# Substitutions in a nanobody against a DUF721 domain-containing protein

The target is a DUF721 domain-containing protein from an Acidimicrobiales bacterium, possibly just one domain of it.

Target sequence: MTRRRQPYDGPKRIQGGVERVMKHLHAPKVDVVQALFADWEGCVGELIAAHSRPVGVADGTLSIEVDEAAWASELAWMSGELIERISTRLDTNEINEISVKLTR

Starting nanobody: QVQLVESGGGLVQAGGSLRLSCAASGRTSGIDEMGWFRQAPGKEREFVAVVFWDDGSADYAHSVKGRFTISRDNAKNTVYLQMNSLKPEDTAVYYCAVLFLVNGEMSNPYWGQGTQVTVSS

A model of the two together, with the target as the first chain:
Amino acid sequence: MTRRRQPYDGPKRIQGGVERVMKHLHAPKVDVVQALFADWEGCVGELIAAHSRPVGVADGTLSIEVDEAAWASELAWMSGELIERISTRLDTNEINEISVKLTR
Amino acid sequence: QVQLVESGGGLVQAGGSLRLSCAASGRTSGIDEMGWFRQAPGKEREFVAVVFWDDGSADYAHSVKGRFTISRDNAKNTVYLQMNSLKPEDTAVYYCAVLFLVNGEMSNPYWGQGTQVTVSS
Repeated sequence: MTRRRQPYDGPKRIQGGVERVMKHLHAPKVDVVQALFADWEGCVGELIAAHSRPVGVADGTLSIEVDEAAWASELAWMSGELIERISTRLDTNEINEISVKLTR
Repeated sequence: QVQLVESGGGLVQAGGSLRLSCAASGRTSGIDEMGWFRQAPGKEREFVAVVFWDDGSADYAHSVKGRFTISRDNAKNTVYLQMNSLKPEDTAVYYCAVLFLVNGEMSNPYWGQGTQVTVSS
């Protein structure tokens, strides 16, 4: 638990949390929760998936549990980037915030 | 909510130094870490440095390590960035930010308004 930030230049796309379009005009609704749980690693990548898991989505907030405090910090700082990755992969605009909880 | 007020920006010649300050007021209970990010014109905002509130340990972006030092004063809820050996590439708006950890839950970042740093060649 000694270091909480990565030596690489951390989140580079923190500027401007995503202003989400509330509606996809003609896209069929996707069960975002099912898709996210079924392919968490595909959504966030192998490294993040090895240290985290999705808990659920409520009121536009994706709740994530992590196994180390350093990962809680990292995911919080890159929350905008994570939202963009997940939204693009699942073709959804239903996730607008991330909540990160440390579990032991 | 928390208010973050940055100060200390300005114009300085290459090789010079500046010290940025950021004071947190309002909500200050539960600060986990505070840090600095910067955004140059036409570029994405990038990480500069962070200090952890419990033990004062710090991390830095590779591009500033050895030249910048982040520190904190818990009594004043203030974070500082000492910037030495400044280069024109360090020119940017510098933003203070904070994360709170309350009941095991890490907050989204809260951002200051930014302070301009300009390094002339």

The site on the target combines a helical surface (A72, S73, A76, W77, S79), a strand running from E97 to L102, and loop arginines near the N terminus. Numbering is sequential along each chain, with no antibody scheme applied. All structures and binding effects described here are computed rather than measured. Each mutant is made from, and compared with, the best design so far, called the template.

1. D32->Q + V50->W comes out far behind the starting nanobody in the prediction. In the template, D32 of CDR1 only grazes target S73, while V50 of CDR2 rests against target R5. The mutant cannot be placed reliably on the target. An indole may be too large for the valine's space, though the two substitutions are not separated.

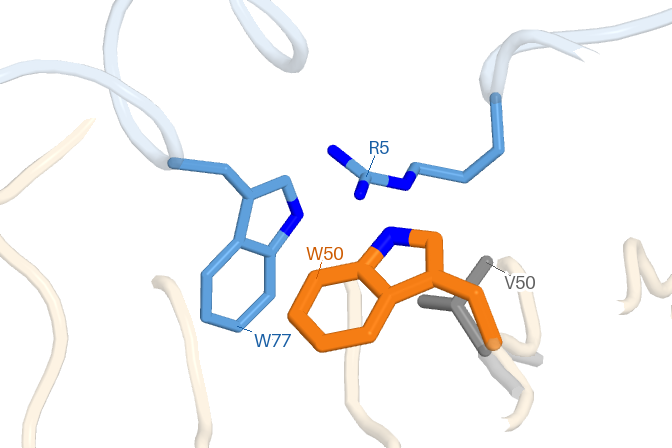
V50->W overlaid on the template's pose, with the old side chain gray, the new one orange, and target R5 and W77 blue. Only one of the repeated predictions is pictured each time, with dashes for its possible hydrogen bonds; the description keeps to bonds found in a majority of the models.

2. With N103->D + S107->G, predicted affinity rises, and this mutant becomes the template. Both positions lie in CDR3. Residue 103 gives up a faint contact with target K101, and G107 brushes target I98 as well as A76. Nearby, binder E105 and N108 gain contacts with target K101 and E97, respectively. Hydrogen bonds from binder G104 to target L102 and from N108 to target S79 disappear, as does the contact of binder D59 with target R5. Glycine may let the loop settle differently along the strand, but either substitution could be responsible.

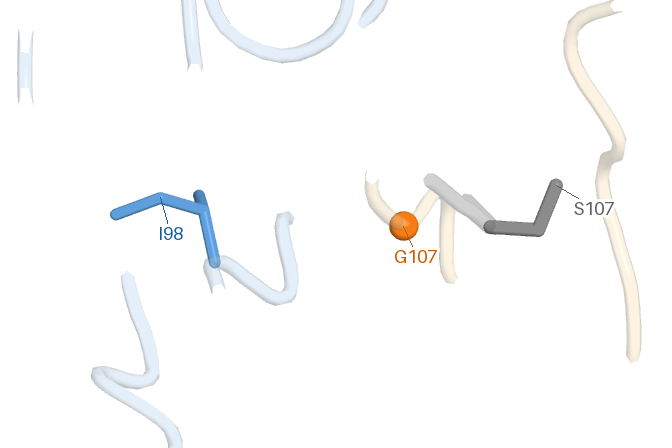
S107->G beside target I98.

3. F52->N + E105->R is expected to hurt badly. Binder F52 lies against target R4, and E105 hydrogen-bonds to target S99 while leaning on K101. No dependable binding mode emerges for the mutant. It loses an aromatic face and brings a positive charge toward a lysine, and either could be costly.

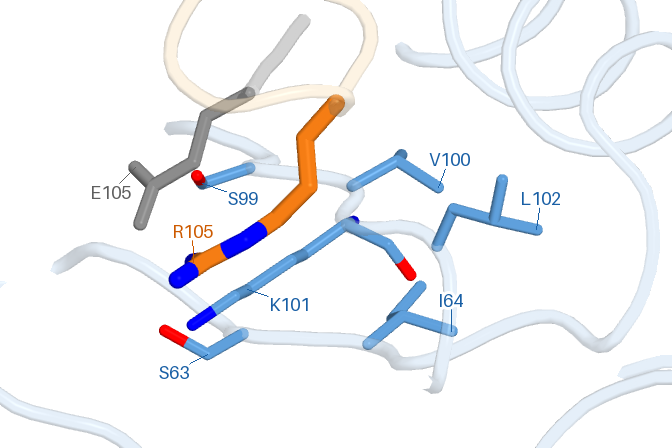
E105->R overlaid on the template's pose, near target S99, V100, K101 and L102.

4. M106->L comes out ahead in the prediction and is carried forward. This CDR3 residue joins two parts of the site: its backbone hydrogen-bonds to that of target V100, while its side chain lies on the helix. Leucine keeps that bond and the contacts with target A72 and A76, dropping only S73. A shorter, branched, less flexible side chain probably fits the two alanines better.

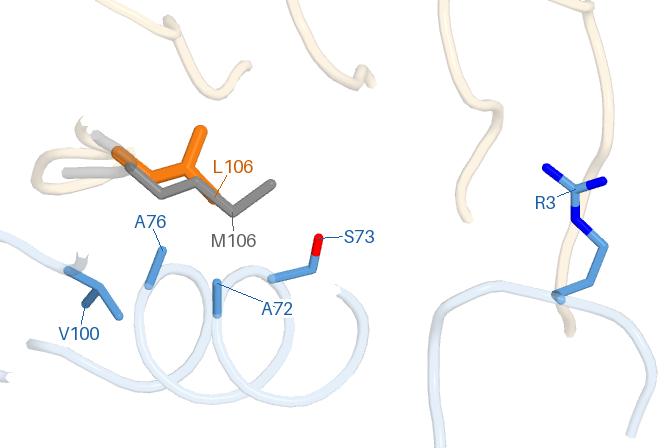
M106->L with target A72, S73, A76 and V100.

5. For D55->R + G107->D, predicted affinity falls sharply. Position 55 in CDR2 makes no lasting contact before or after. D107 gains a hydrogen bond to target S99, and binder N108 regains one to target S79, but the nanobody shifts. Binder E44 loses its salt bridge to target R13, and F52 leaves target R5. Extra hydrogen bonds evidently need not make a better interface.

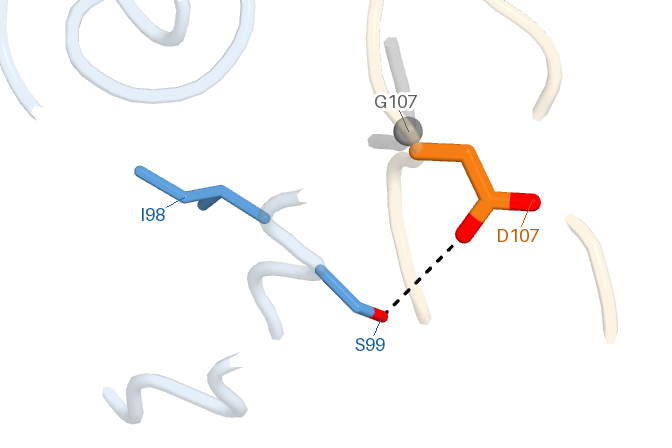
G107->D beside target I98 and S99.

6. D59->L + A97->V lands far behind the template in the prediction. Binder D59 sits against target R5, and A97, at the base of CDR3, against target W77. The mutant's placement is too uncertain to read contacts from. Valine may crowd the tryptophan, or leucine may be a poor replacement for an acid beside an arginine.

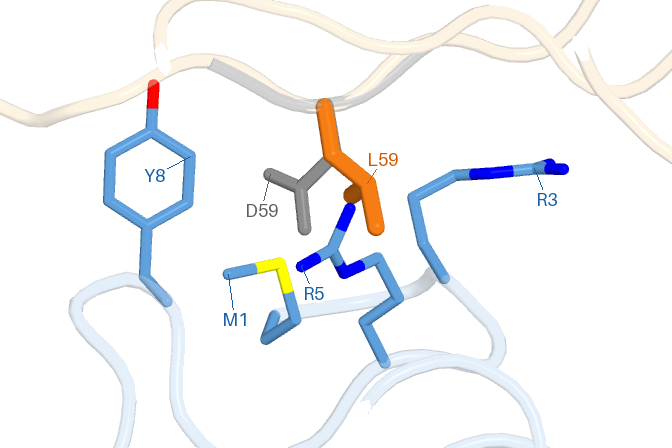
D59->L overlaid on the template's pose, near target R3, R5 and Y8.

7. E33->G + P109->L brings a large fall in predicted affinity. E33 of CDR1 hydrogen-bonds to target S73 and W77, and P109 of CDR3 covers target A76 and W77. Glycine removes the carboxylate, and leucine replaces a compact ring that restrains the backbone. Both alter the surroundings of the same tryptophan, which may be why no convincing complex is found.

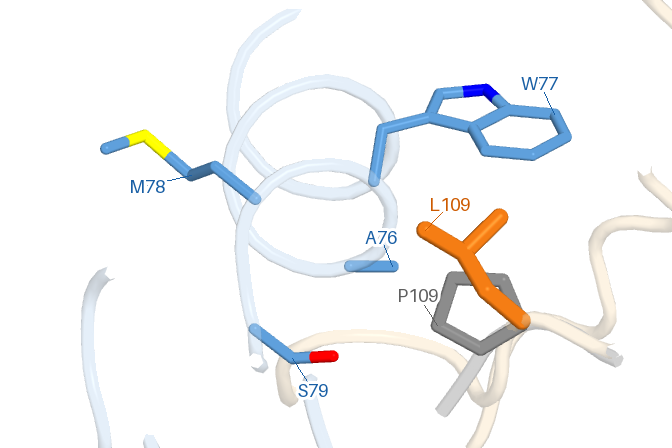
P109->L overlaid on the template's pose, near target A76, W77, M78 and S79.

8. D59->E + L99->Q is expected to hurt a great deal. The first substitution keeps the negative charge next to target R5, whereas the second puts an amide where binder L99 presses on target A76 and W77. The mutant has no well-defined pose. Polarity in that hydrophobic contact is the likelier culprit, although the longer acid is not cleared.

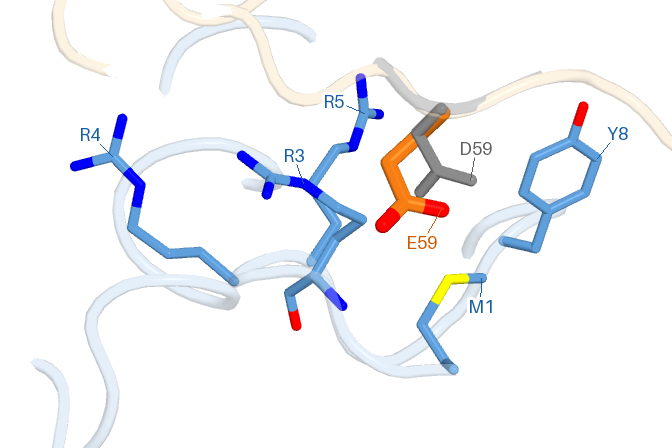
D59->E overlaid on the template's pose, near target R3, R4, R5 and Y8.

9. F52->V comes out behind in the prediction. The phenyl ring lies against target R5, whereas valine manages only a glancing contact with target R3. The salt bridge from binder E44 to target R13 also goes. An aromatic ring offers arginine a broad, flat surface, which valine presumably cannot supply.

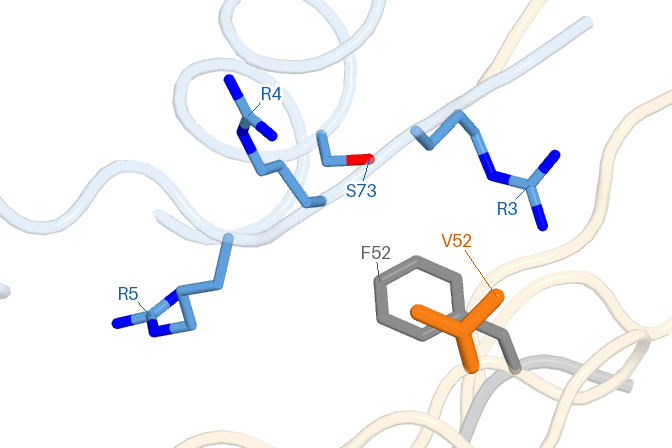
F52->V with target R3, R4, R5 and S73.

10. With V50->Q + L99->Q, predicted affinity falls steeply. In this template both binder residues touch target W77, and L99 also reaches target A76. Two glutamines would make the lining around the indole much more polar, and the mutant finds no trustworthy orientation. L99->Q has now appeared in two heavy losses, each time with another substitution.

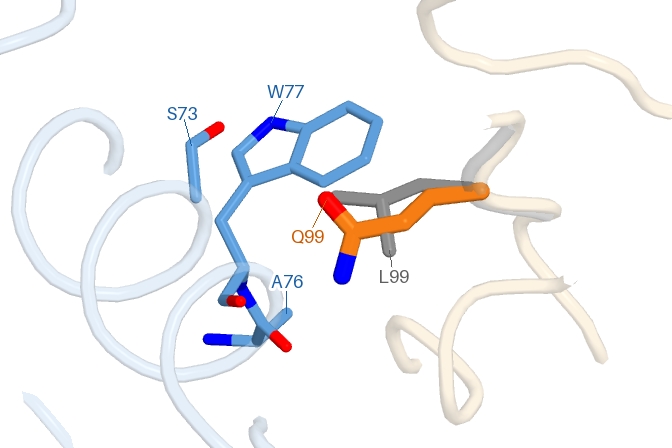
L99->Q overlaid on the template's pose, near target S73, A76 and W77.

11. D32->H leaves predicted affinity about where it was, and the template stays. Histidine skims target S73 just as aspartate does, as suits a position on the rim. Binder E44 loses its hold on target R13, and V50 its contact with target W77, at no evident cost. That argues against the E44 salt bridge being essential.

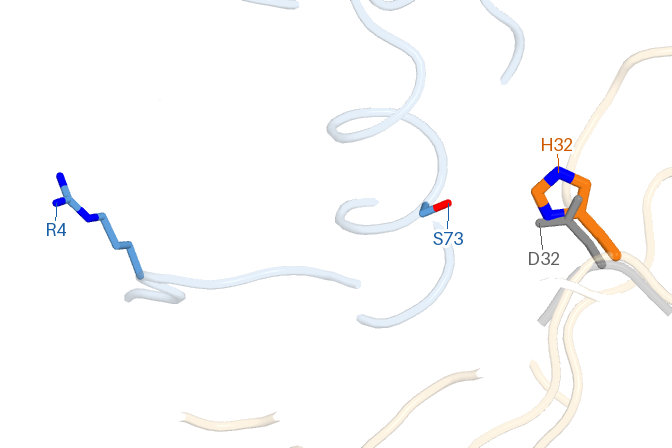
D32->H beside target R4 and S73.

12. M34->I + V50->I comes out far behind in the prediction. Binder M34 has no consistent target contact, V50 touches target W77, and the mutant cannot be positioned with any certainty. One extra carbon at 50 may crowd the tryptophan. Alternatively, since residue 34 usually points into a nanobody's core, branching there could displace neighbouring E33.

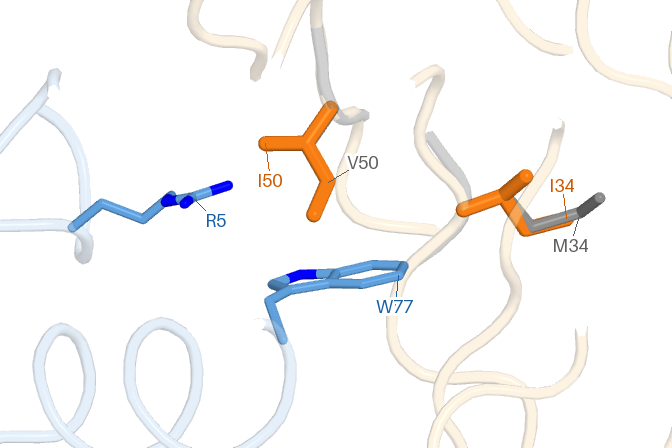
V50->I and M34->I overlaid on the template's pose, near target R5 and W77.

13. L101->N + E105->A is expected to help, and both substitutions enter the template. Binder residue 101 stays clear of the target in either form. A105 still meets target K101 but cannot make glutamate's hydrogen bond to target S99. Packing of binder E44 on target R13, and of F52 on target R5, is lost too. These contacts do not explain the gain, and neither substitution can be credited alone.

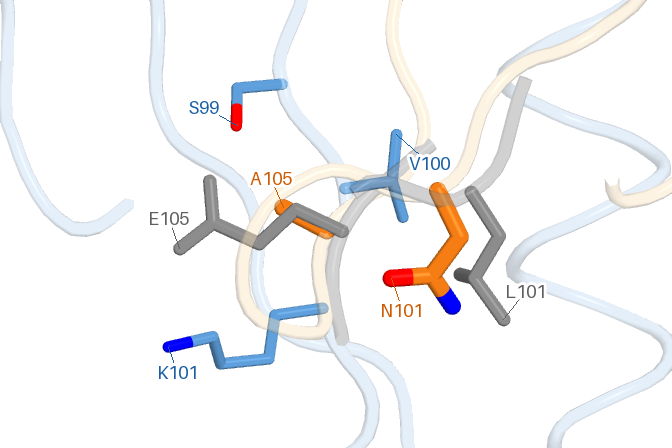
E105->A and L101->N with target S99, V100 and K101.

14. P109->M sends predicted affinity far down. Proline fits against target A76 and W77, and with methionine there is no credible pose. This single substitution shows that position 109 matters in itself and that hydrophobicity is not enough. The ring's compact shape or its restraint on CDR3 is probably what counts, consistent with the leucine in mutant 7.

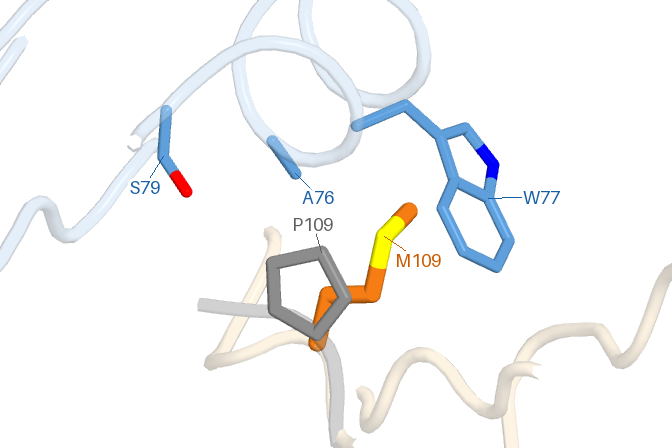
P109->M overlaid on the template's pose, near target A76, W77 and S79.

15. L99->A is expected to hurt severely. Leucine spans target A76 and W77, and trimming it to a methyl group leaves the complex ill-defined. Alanine probably opens a gap beside the indole. Together with the glutamine mutants, this suggests that the position needs both bulk and nonpolar character.

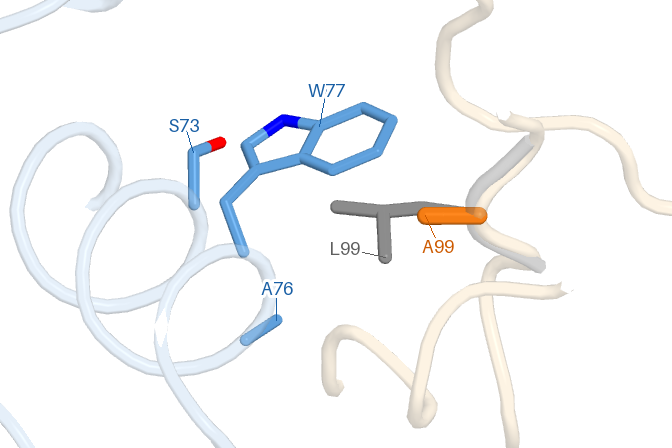
L99->A overlaid on the template's pose, near target S73, A76 and W77.

16. L106->M, a return to the starting residue, comes out behind in the prediction. Methionine retains the backbone bond to target V100 and the contact with A72, but trades target A76 for S73. Added packing of binder E33 against target W77 does not make up for it. Leucine is thus preferred in two backgrounds, plausibly for its fit over the alanines.

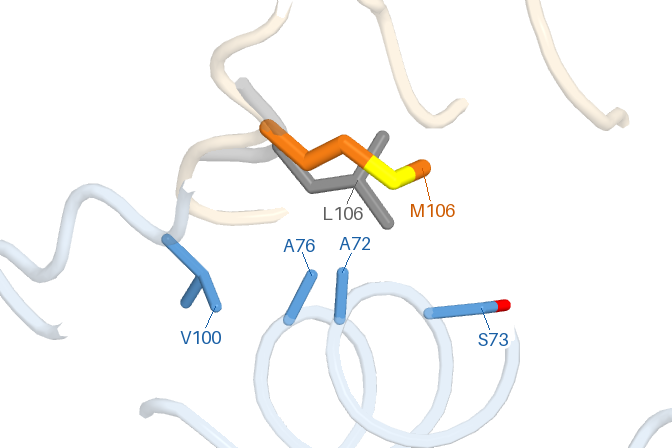
L106->M with target A72, S73, A76 and V100.

17. With D59->N + G107->D, predicted affinity falls. Residue 59 loses its slight contact with target R5, while D107 only brushes target A76, I98 and S99. Binder E33 again gains packing against target W77. Both mutants carrying D107 do worse, so the loop may prefer glycine's flexibility or lack of charge, but neither isolates that substitution.

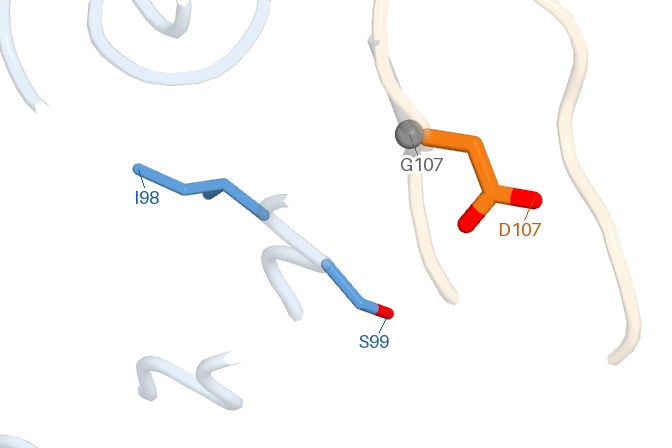
G107->D next to target I98 and S99.

18. S57->Y comes out about level in the prediction and is not kept. Neither serine nor tyrosine at this CDR2 position engages the target persistently, so the ring likely has nothing to bury against. Binder E33 picks up packing with target W77 here too, without apparent benefit.

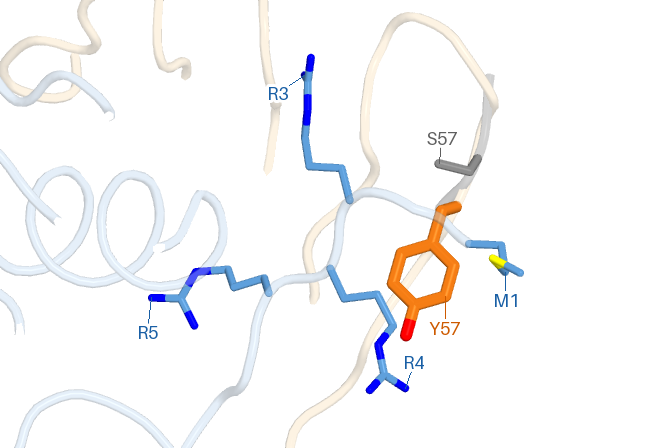
S57->Y with target M1, R3, R4 and R5.

19. G35->V + N108->R drops far behind in the prediction. Binder G35 lies just within reach of target W77, and N108 rests on target E97 while hydrogen-bonding to the backbone of target I98. No reliable complex results. Valine may take space the indole needs, or arginine may be too long to preserve the backbone bond, despite the nearby acid.

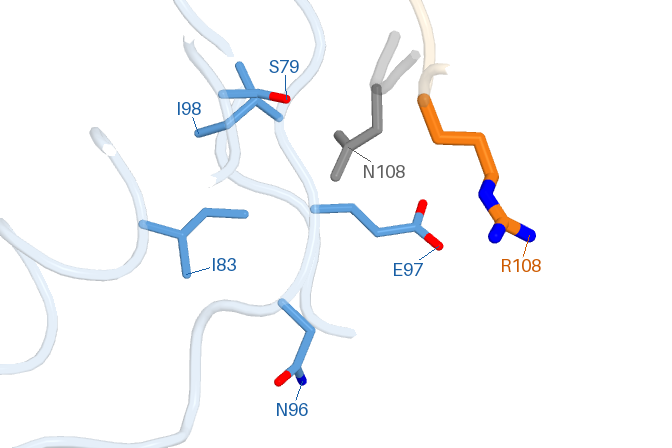
N108->R overlaid on the template's pose, near target S79, N96, E97 and I98.

The best design is mutant 13, which carries L101->N + N103->D + E105->A + M106->L + S107->G, all in CDR3. Its predicted affinity is far above that of the starting nanobody, and its interface is modelled with confidence.

Final sequence: QVQLVESGGGLVQAGGSLRLSCAASGRTSGIDEMGWFRQAPGKEREFVAVVFWDDGSADYAHSVKGRFTISRDNAKNTVYLQMNSLKPEDTAVYYCAVLFNVDGALGNPYWGQGTQVTVSS

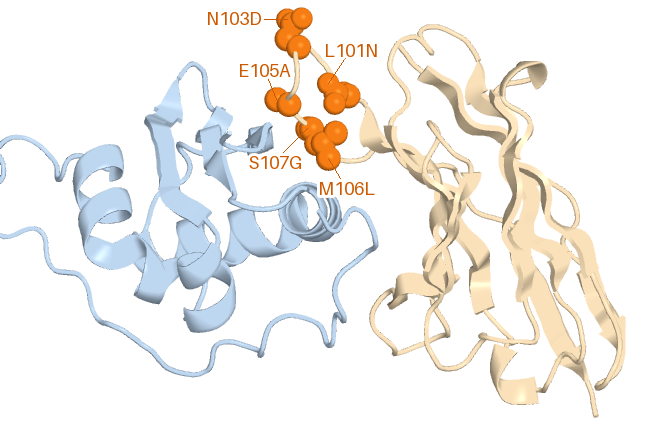
The whole final complex, with the target pale blue, the binder pale orange, and side chains that differ from the start as orange spheres.

The predictions favor, above all, a close-fitting, mostly nonpolar pocket for target W77. Binder F37, V50, A97, L99 and P109 line it, and E33 hydrogen-bonds to target S73 and W77. The evidence is firmest for leucine at 99 and proline at 109, where single substitutions are very costly. The case for keeping E33 and the small residues at 35, 50 and 97 rests on paired substitutions, and F37 is untested.

Along the target strand, they favor leucine at binder 106, covering target A72 and A76 while its backbone pairs with V100, and a short amide at binder 108 to reach the backbone of target I98. Alanine at binder 105 and glycine at 107 suit this arrangement, though each arrives with a partner. Nearer the edge, phenylalanine is preferred to valine at binder 52, while H32 and Y57 make little difference. What the predictions argue against is crowding, hollowing out or adding polarity to the tryptophan pocket and, less certainly, putting arginine at binder 105 or 108 or aspartate at 107.